# Nanobody substitutions against an SCP2 domain-containing protein

The target was an SCP2 domain-containing protein from the TACK group.

Target sequence: MNLSTTSSCLFLSEQWVRRMGTAIEKAKATDPEVKSLASEFSISVAYVISNIPKRLQQIYNSDRVAIYVELEEGVLKRFTAAKDIPKEKDPNFTVESGYGTAKSIFLGEMNLASAFVRRAFKVKPFTRIYANPSFSAKSLTTFNVLLKVMHKVETEFPE

Starting nanobody (both chains numbered sequentially): QVQLVESGGGLVQPGGSLRLSCAASGFTSRIRLMGWYRQAPGKQRELVARFSRDGSTDYADSVKGRFTISGDNAKNTVYLQMNSLKPEDTAVYYCNAYEYRSDYGYDLRQYWGQGTQVTVSS

Backbone model:
Amino acid sequence: MNLSTTSSCLFLSEQWVRRMGTAIEKAKATDPEVKSLASEFSISVAYVISNIPKRLQQIYNSDRVAIYVELEEGVLKRFTAAKDIPKEKDPNFTVESGYGTAKSIFLGEMNLASAFVRRAFKVKPFTRIYANPSFSAKSLTTFNVLLKVMHKVETEFPE
Amino acid sequence: QVQLVESGGGLVQPGGSLRLSCAASGFTSRIRLMGWYRQAPGKQRELVARFSRDGSTDYADSVKGRFTISGDNAKNTVYLQMNSLKPEDTAVYYCNAYEYRSDYGYDLRQYWGQGTQVTVSS
Repeated sequence: MNLSTTSSCLFLSEQWVRRMGTAIEKAKATDPEVKSLASEFSISVAYVISNIPKRLQQIYNSDRVAIYVELEEGVLKRFTAAKDIPKEKDPNFTVESGYGTAKSIFLGEMNLASAFVRRAFKVKPFTRIYANPSFSAKSLTTFNVLLKVMHKVETEFPE
Repeated sequence: QVQLVESGGGLVQPGGSLRLSCAASGFTSRIRLMGWYRQAPGKQRELVARFSRDGSTDYADSVKGRFTISGDNAKNTVYLQMNSLKPEDTAVYYCNAYEYRSDYGYDLRQYWGQGTQVTVSS
């Protein structure tokens, strides 16, 4: 087996989400901040990203991709990429944006709180954000920690 | 098919100890995590402890210092040593396992045992 340590994977591809899941799992063993997420919090989020580049359009036969993330009591249960949100899932939040916003968030050029306040992405259902402020705050903290881990994985951004 | 078999539950006095075992069989892919959840009558199921294949552990705050989870990867078996038991530990204890199962990304499939009763009473 000869694996290139400098190989990157295509942003939002199936291989990319697989590497994200693996990286998060490994980080739980070695990173105290990630480990502290491990036992207590459950959330599911679908991120529907529109206006995706042609290379991704060809993969998904669609102008959009849905990223689905499911944490169950601190276990990363799913991190998947597909044309549509999984049919039998009812995520706590659905997030929507264009590709440019998604890329900016991943690159750390736009933080999640700023993106929400500036309406760079939409979060649905909007009323749930206010109905449980502590859940919403914990969700934000959790995904900020996950993003730090994800930044460490070498990623190719299609144009 | 996939089976998780628990053993070691029972009746014990406060301050006593029990050791639970859970043996896994029938998995076609690698088990990533095994652990224990518990459910007392009228309460929600809660995490007790988890054991990762890489040897790392995770515990609920209510059991830290009293319970120890360990595993034998060669036997696909996880153990929960429960010391200094209290009446509030009374519950059905369920073995749980996560199997890696996706060609479409990262996806864990979850399995549950039938449960074993632990009762802490005078």

All structures and binding outcomes here are computational predictions, and none came from an assay.

## 1. Y104G

Tyr104, in the binder's CDR3, only grazed target Glu14, Val17, Thr80 and Ala81. Predicted binding improved with Y104G, which became the baseline. Gly104 formed a backbone-to-backbone hydrogen bond with target Ala81, possibly because removing the ring let the loop approach more closely.

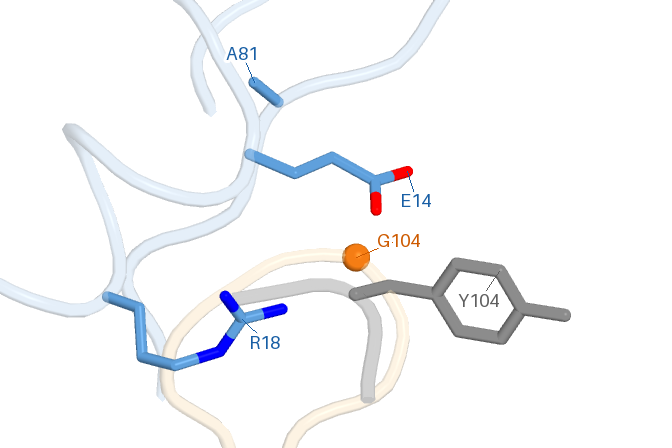
Y104G near target Glu14, Arg18 and Ala81, with the old side chain gray, the new one orange and target residues blue. Each close-up shows one of several predicted models, with close polar atoms joined by dashes; the text goes by what most predictions agree on, which may be fewer bonds.

## 2. Y100L

Binder Tyr100 (CDR3) made marginal contact with Arg18 on a target helix. Y100L was a large predicted improvement on the baseline and was carried forward. Leu100 packed against Arg18, whose aliphatic stem may suit a compact hydrophobic partner. The backbones of binder Arg101 and Asp103 gained hydrogen bonds to Arg18, and that of Thr57 gained one to target Lys35. Binder Ser102 lost its Arg18 contacts, and Gly104 its bond to Ala81.

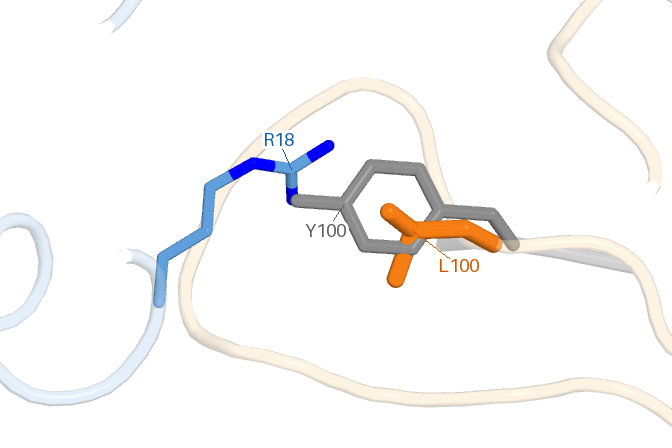
Y100L beside target Arg18.

## 3. S52Y

Binder Ser52 (CDR2) had no persistent target contact. Introducing S52Y decreased predicted affinity, and the baseline was kept. Tyr52 merely brushed target Lys28 and Val75. Binder Arg32 and Tyr106 gained contacts with target Glu25, but the Asp103 backbone lost its bond to Arg18. The ring may have disturbed the fit while adding little packing.

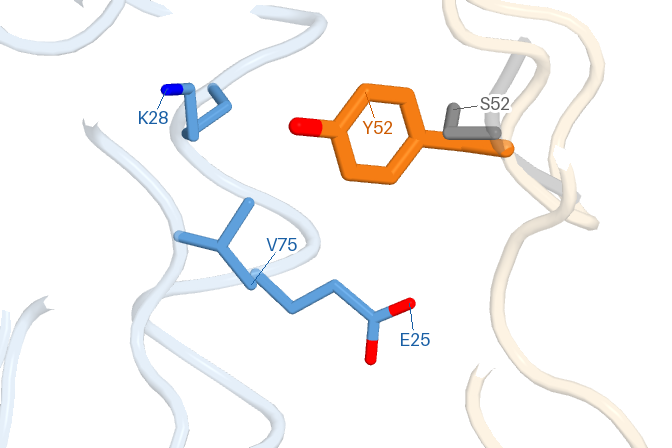
S52Y near target Glu25, Lys28 and Val75.

## 4. R30I

Binder Arg30 (CDR1) also lacked a stable target contact. The modelled interface of R30I was better than the baseline's, and the substitution was retained. Ile30 stayed clear of the target too, although binder Asp54 now packed against target Lys26. The benefit was presumably indirect, perhaps through loop shape.

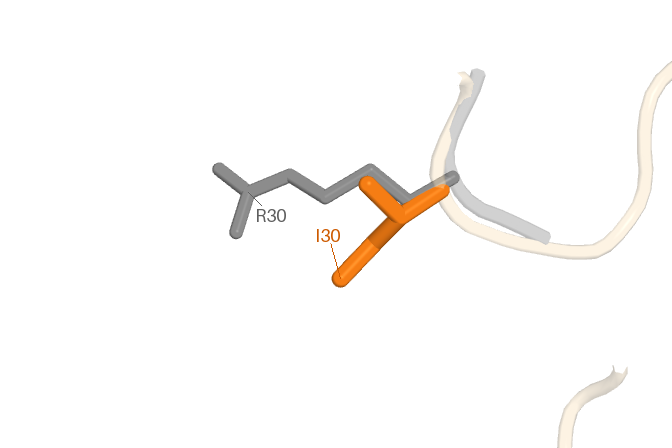
R30I, with no target residue close enough to be drawn.

## 5. D54S

Binder Asp54 (CDR2) rested against target Lys26. The binding prediction for D54S was essentially no change, so the baseline stood. Ser54 only skimmed target Glu25, Lys26 and Ala29, suggesting that neither the charge nor the packing of Asp54 contributed much.

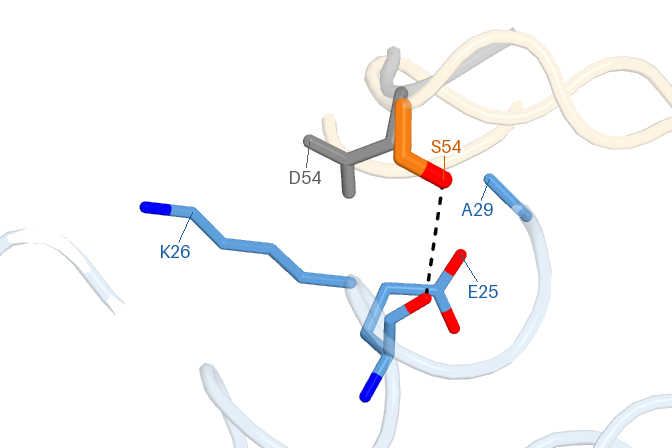
D54S near target Glu25, Lys26 and Ala29.

## 6. D107L

Binder Asp107 (CDR3) packed against Arg78 on a target strand and formed a salt bridge with it. Predicted binding was severely impaired in D107L, which was discarded. Leu107 kept the packing but could not pair with the charge. The pose shifted, and binder Leu100, Arg101 and Gly105 lost their contacts with target Arg18. The salt bridge probably helped position the whole loop.

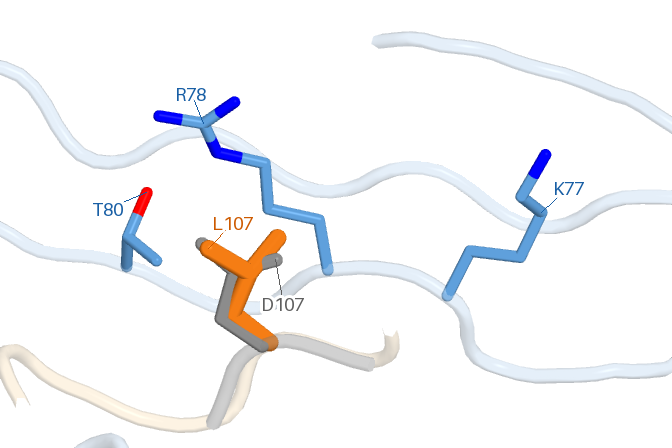
D107L near target Lys77, Arg78 and Thr80.

## 7. R32L

In the baseline, binder Arg32 (CDR1) lightly touched target Glu25 and Lys26. R32L was a large predicted regression and was not kept. Leu32 packed against Lys26, while binder Arg50 lost its packing on target Val75 and Asp54 its packing on Lys26. The arginine's charge may have complemented Glu25 even without a steady salt bridge.

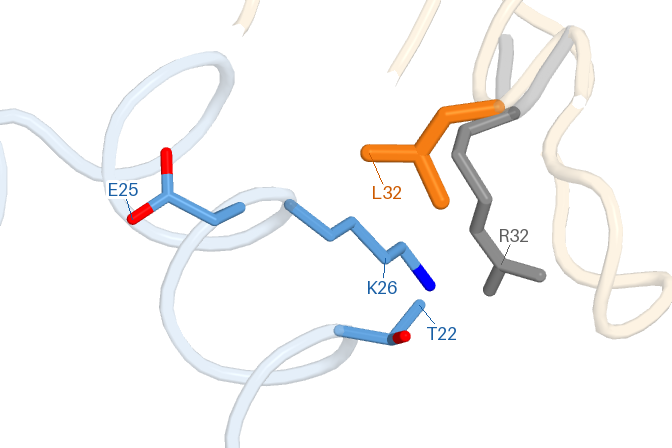
R32L near target Thr22, Glu25 and Lys26, with the old binder superposed on the new pose.

## 8. G104Y

The backbone of binder Gly104 now hydrogen-bonded to target Arg18. Restoring the original tyrosine with G104Y lowered predicted affinity, and glycine stayed. Tyr104 made no lasting target contact. As in the first candidate, glycine seemed to allow a backbone placement that tyrosine did not.

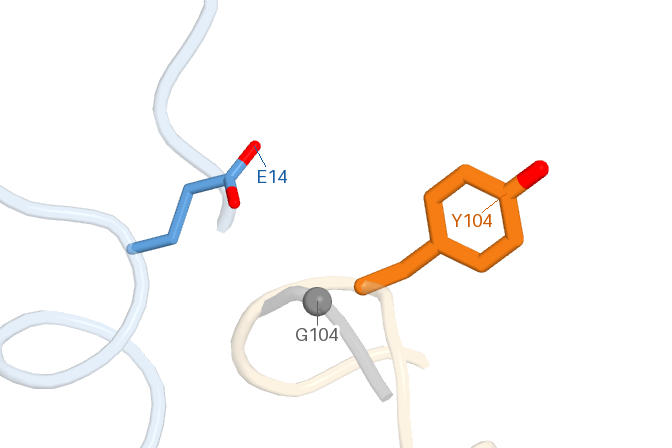
G104Y near target Glu14.

## 9. R32H

This candidate again replaced binder Arg32, at the margin of target Glu25 and Lys26. The modelled interface of R32H was far worse than that of the baseline, which remained. His32 packed against Glu25, and binder Asp54 lost contact with Lys26, a loss that D54S suggested was minor. Leucine and histidine both lack arginine's reach and reliable positive charge, which may explain their shared result.

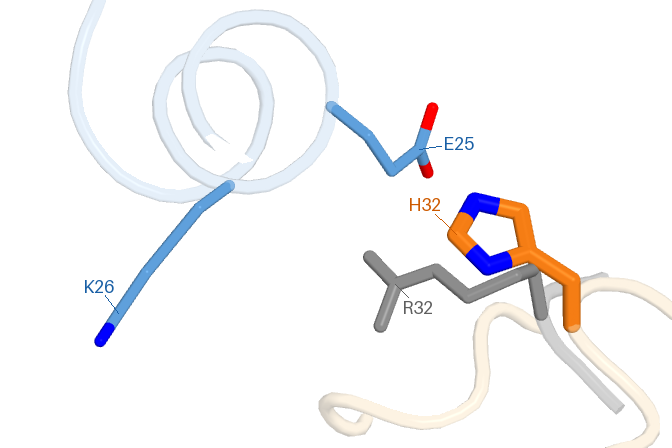
R32H beside target Glu25 and Lys26.

## 10. G104D

G104D placed an acid at binder Gly104, whose backbone bonded to target Arg18. The binding prediction was a loss, and the candidate was dropped. Asp104 packed against target Glu14, bringing two negative charges together. Repulsion may have contributed, but neutral tyrosine also fared worse, pointing to a broader need for glycine's small size or flexibility.

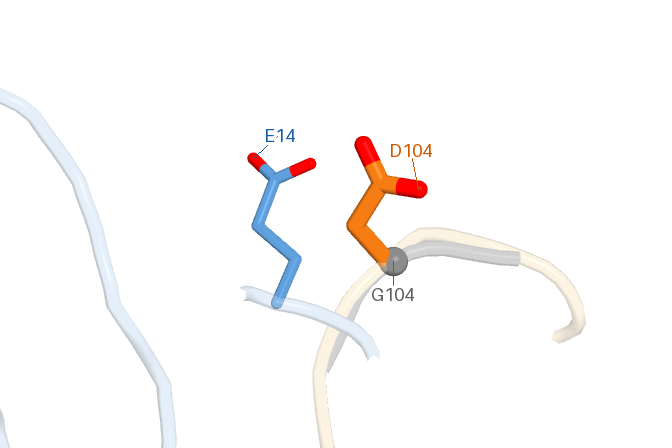
G104D beside target Glu14.

## 11. Y106F

Binder Tyr106 (CDR3) packed between target helix residues Gly21 and Thr22 and strand residues Leu76 and Phe79, sharing a backbone hydrogen bond with Phe79. Predicted binding was greatly impaired in Y106F, and tyrosine was retained. The pose shifted, moving Phe106 onto target Ser13, Glu14, Val17, Ile59 and Tyr60, with a backbone bond to Ala81. Binder Asp54 and Tyr98 lost their packing on target Lys26 and Lys77, respectively. The hydroxyl, which bonded to target Glu25 in the starting design, may have helped locate the ring.

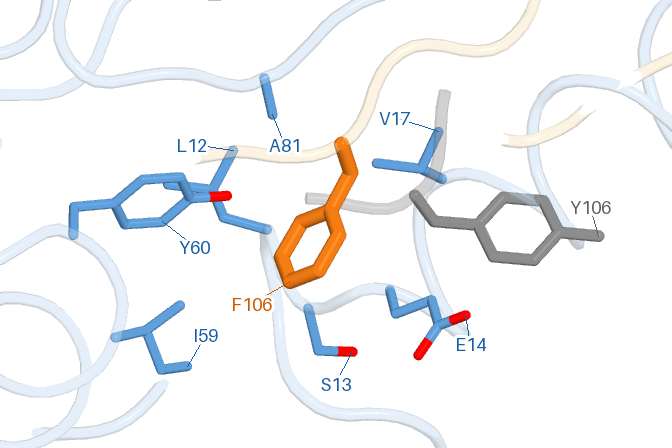
Y106F near target Ser13, Glu14, Val17, Ile59, Tyr60 and Ala81, with the old binder superposed on the new pose.

## 12. S102H

Binder Ser102 (CDR3) made only glancing contact with target Arg18. S102H was a predicted regression and was set aside. His102 touched Arg18 just as lightly. Binder Gly104 regained its backbone bond to target Ala81, but Leu100 and Arg101 lost their Arg18 contacts, suggesting that the larger side chain rearranged the loop unfavorably.

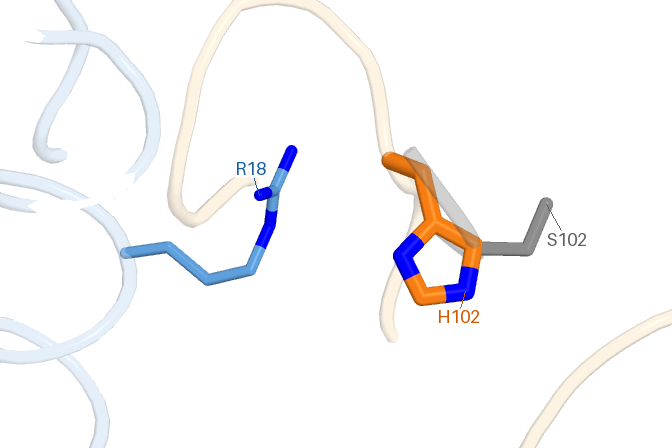
S102H beside target Arg18.

## 13. S56P

Binder Ser56 (CDR2) packed against target Lys28 and Ala29 and hydrogen-bonded to Lys35. Introducing S56P reduced predicted affinity, leaving the baseline in place. Pro56 packed against all three, but its hydrogen bond was gone, as was the one from the binder's Thr57 backbone to Lys35. Nonpolar packing apparently could not replace these polar contacts.

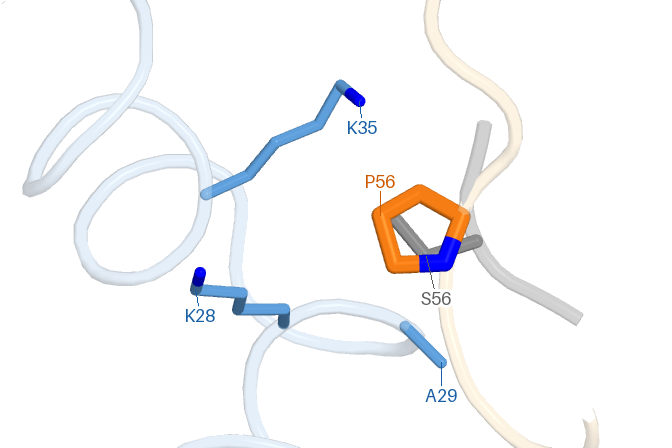
S56P beside target Lys28, Ala29 and Lys35.

## 14. Y106H

Y106H put a smaller, polar ring in place of binder Tyr106, which lay against target Gly21, Thr22, Leu76 and Phe79. Its modelled interface was much worse than the baseline's, and it was not adopted. His106 packed against target Gly21, Glu25, Leu76, Arg78 and Phe79, kept the Phe79 backbone bond and added a hydrogen bond to the Leu76 backbone. Binder Arg32 also gained a salt bridge with Glu25. These contacts did not explain the loss.

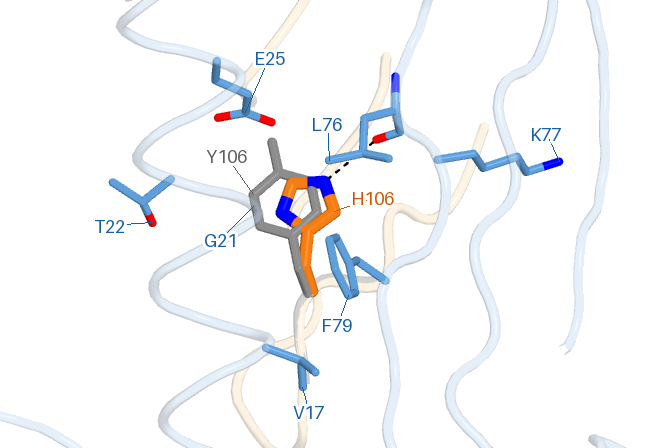
Y106H among target Gly21, Thr22, Glu25, Leu76 and Phe79.

## 15. Y106G

Y106G removed the ring of binder Tyr106 from the same site between the target's helix and strand. The binding prediction was a large loss, and the baseline held. No reliable pose emerged, so new contacts could not be assigned. The result was consistent with tyrosine anchoring CDR3.

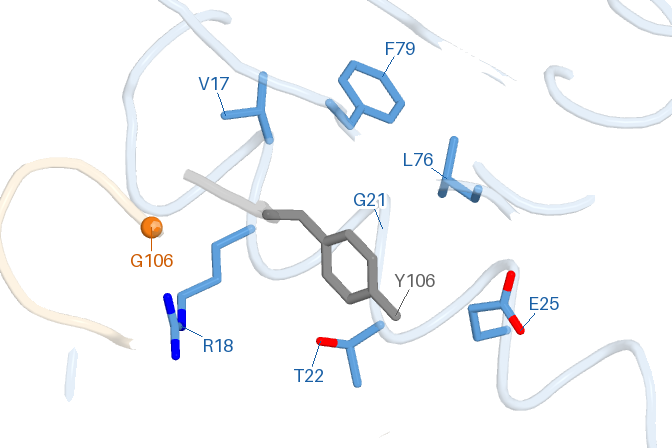
Y106G superposed on the earlier pose, near target Gly21, Thr22, Leu76 and Phe79.

## 16. Y98E

Binder Tyr98 (CDR3) packed against target strand residues Val75 and Lys77. Predicted binding was sharply impaired in Y98E, which was not carried forward. The binder's placement was too uncertain to interpret. Glutamate was probably a poor cover for nonpolar Val75, despite the nearby lysine.

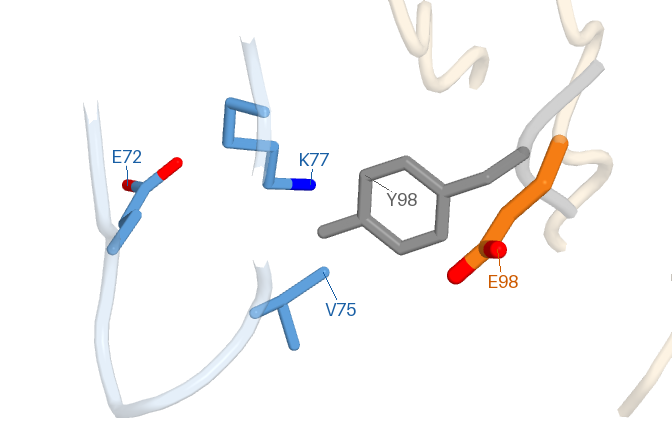
Y98E near target Glu72, Val75 and Lys77.

## Final design and target preferences

The best design was candidate 4, carrying R30I/Y100L/Y104G. Its interface was confidently modelled, and its predicted binding was far better than that of the starting nanobody.

Final sequence: QVQLVESGGGLVQPGGSLRLSCAASGFTSIIRLMGWYRQAPGKQRELVARFSRDGSTDYADSVKGRFTISGDNAKNTVYLQMNSLKPEDTAVYYCNAYELRSDGGYDLRQYWGQGTQVTVSS

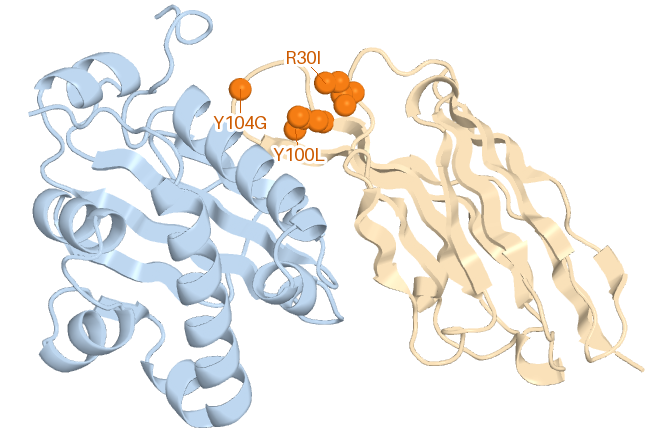
The final complex, with the target pale blue, the binder pale orange and the side chains changed by R30I/Y100L/Y104G as orange spheres.

The predictions favored a CDR3 spanning the target's helix and strand. Binder Tyr106 sat between them, Asp107 supplied an acid for target Arg78, and Tyr98 laid an aromatic ring over Val75 and Lys77. Binder Leu33, Arg50 and Leu108 also contacted this strand but were not varied. At target Arg18, the preferred arrangement was leucine packing from binder position 100, small residues at 102 and 104, and backbone hydrogen bonds from the loop.

Outside CDR3, the predictions favored arginine at binder position 32 near target Glu25, a hydrogen-bonding serine at 56 for Lys35, and isoleucine over arginine at 30. Position 54 accepted aspartate or serine. They disfavored bulky rings at 52, 102 and 104, an acid beside target Glu14, and proline at 56. The largest predicted penalties came from replacing binder Arg32, Tyr98, Tyr106 or Asp107, even when the replacement made new contacts.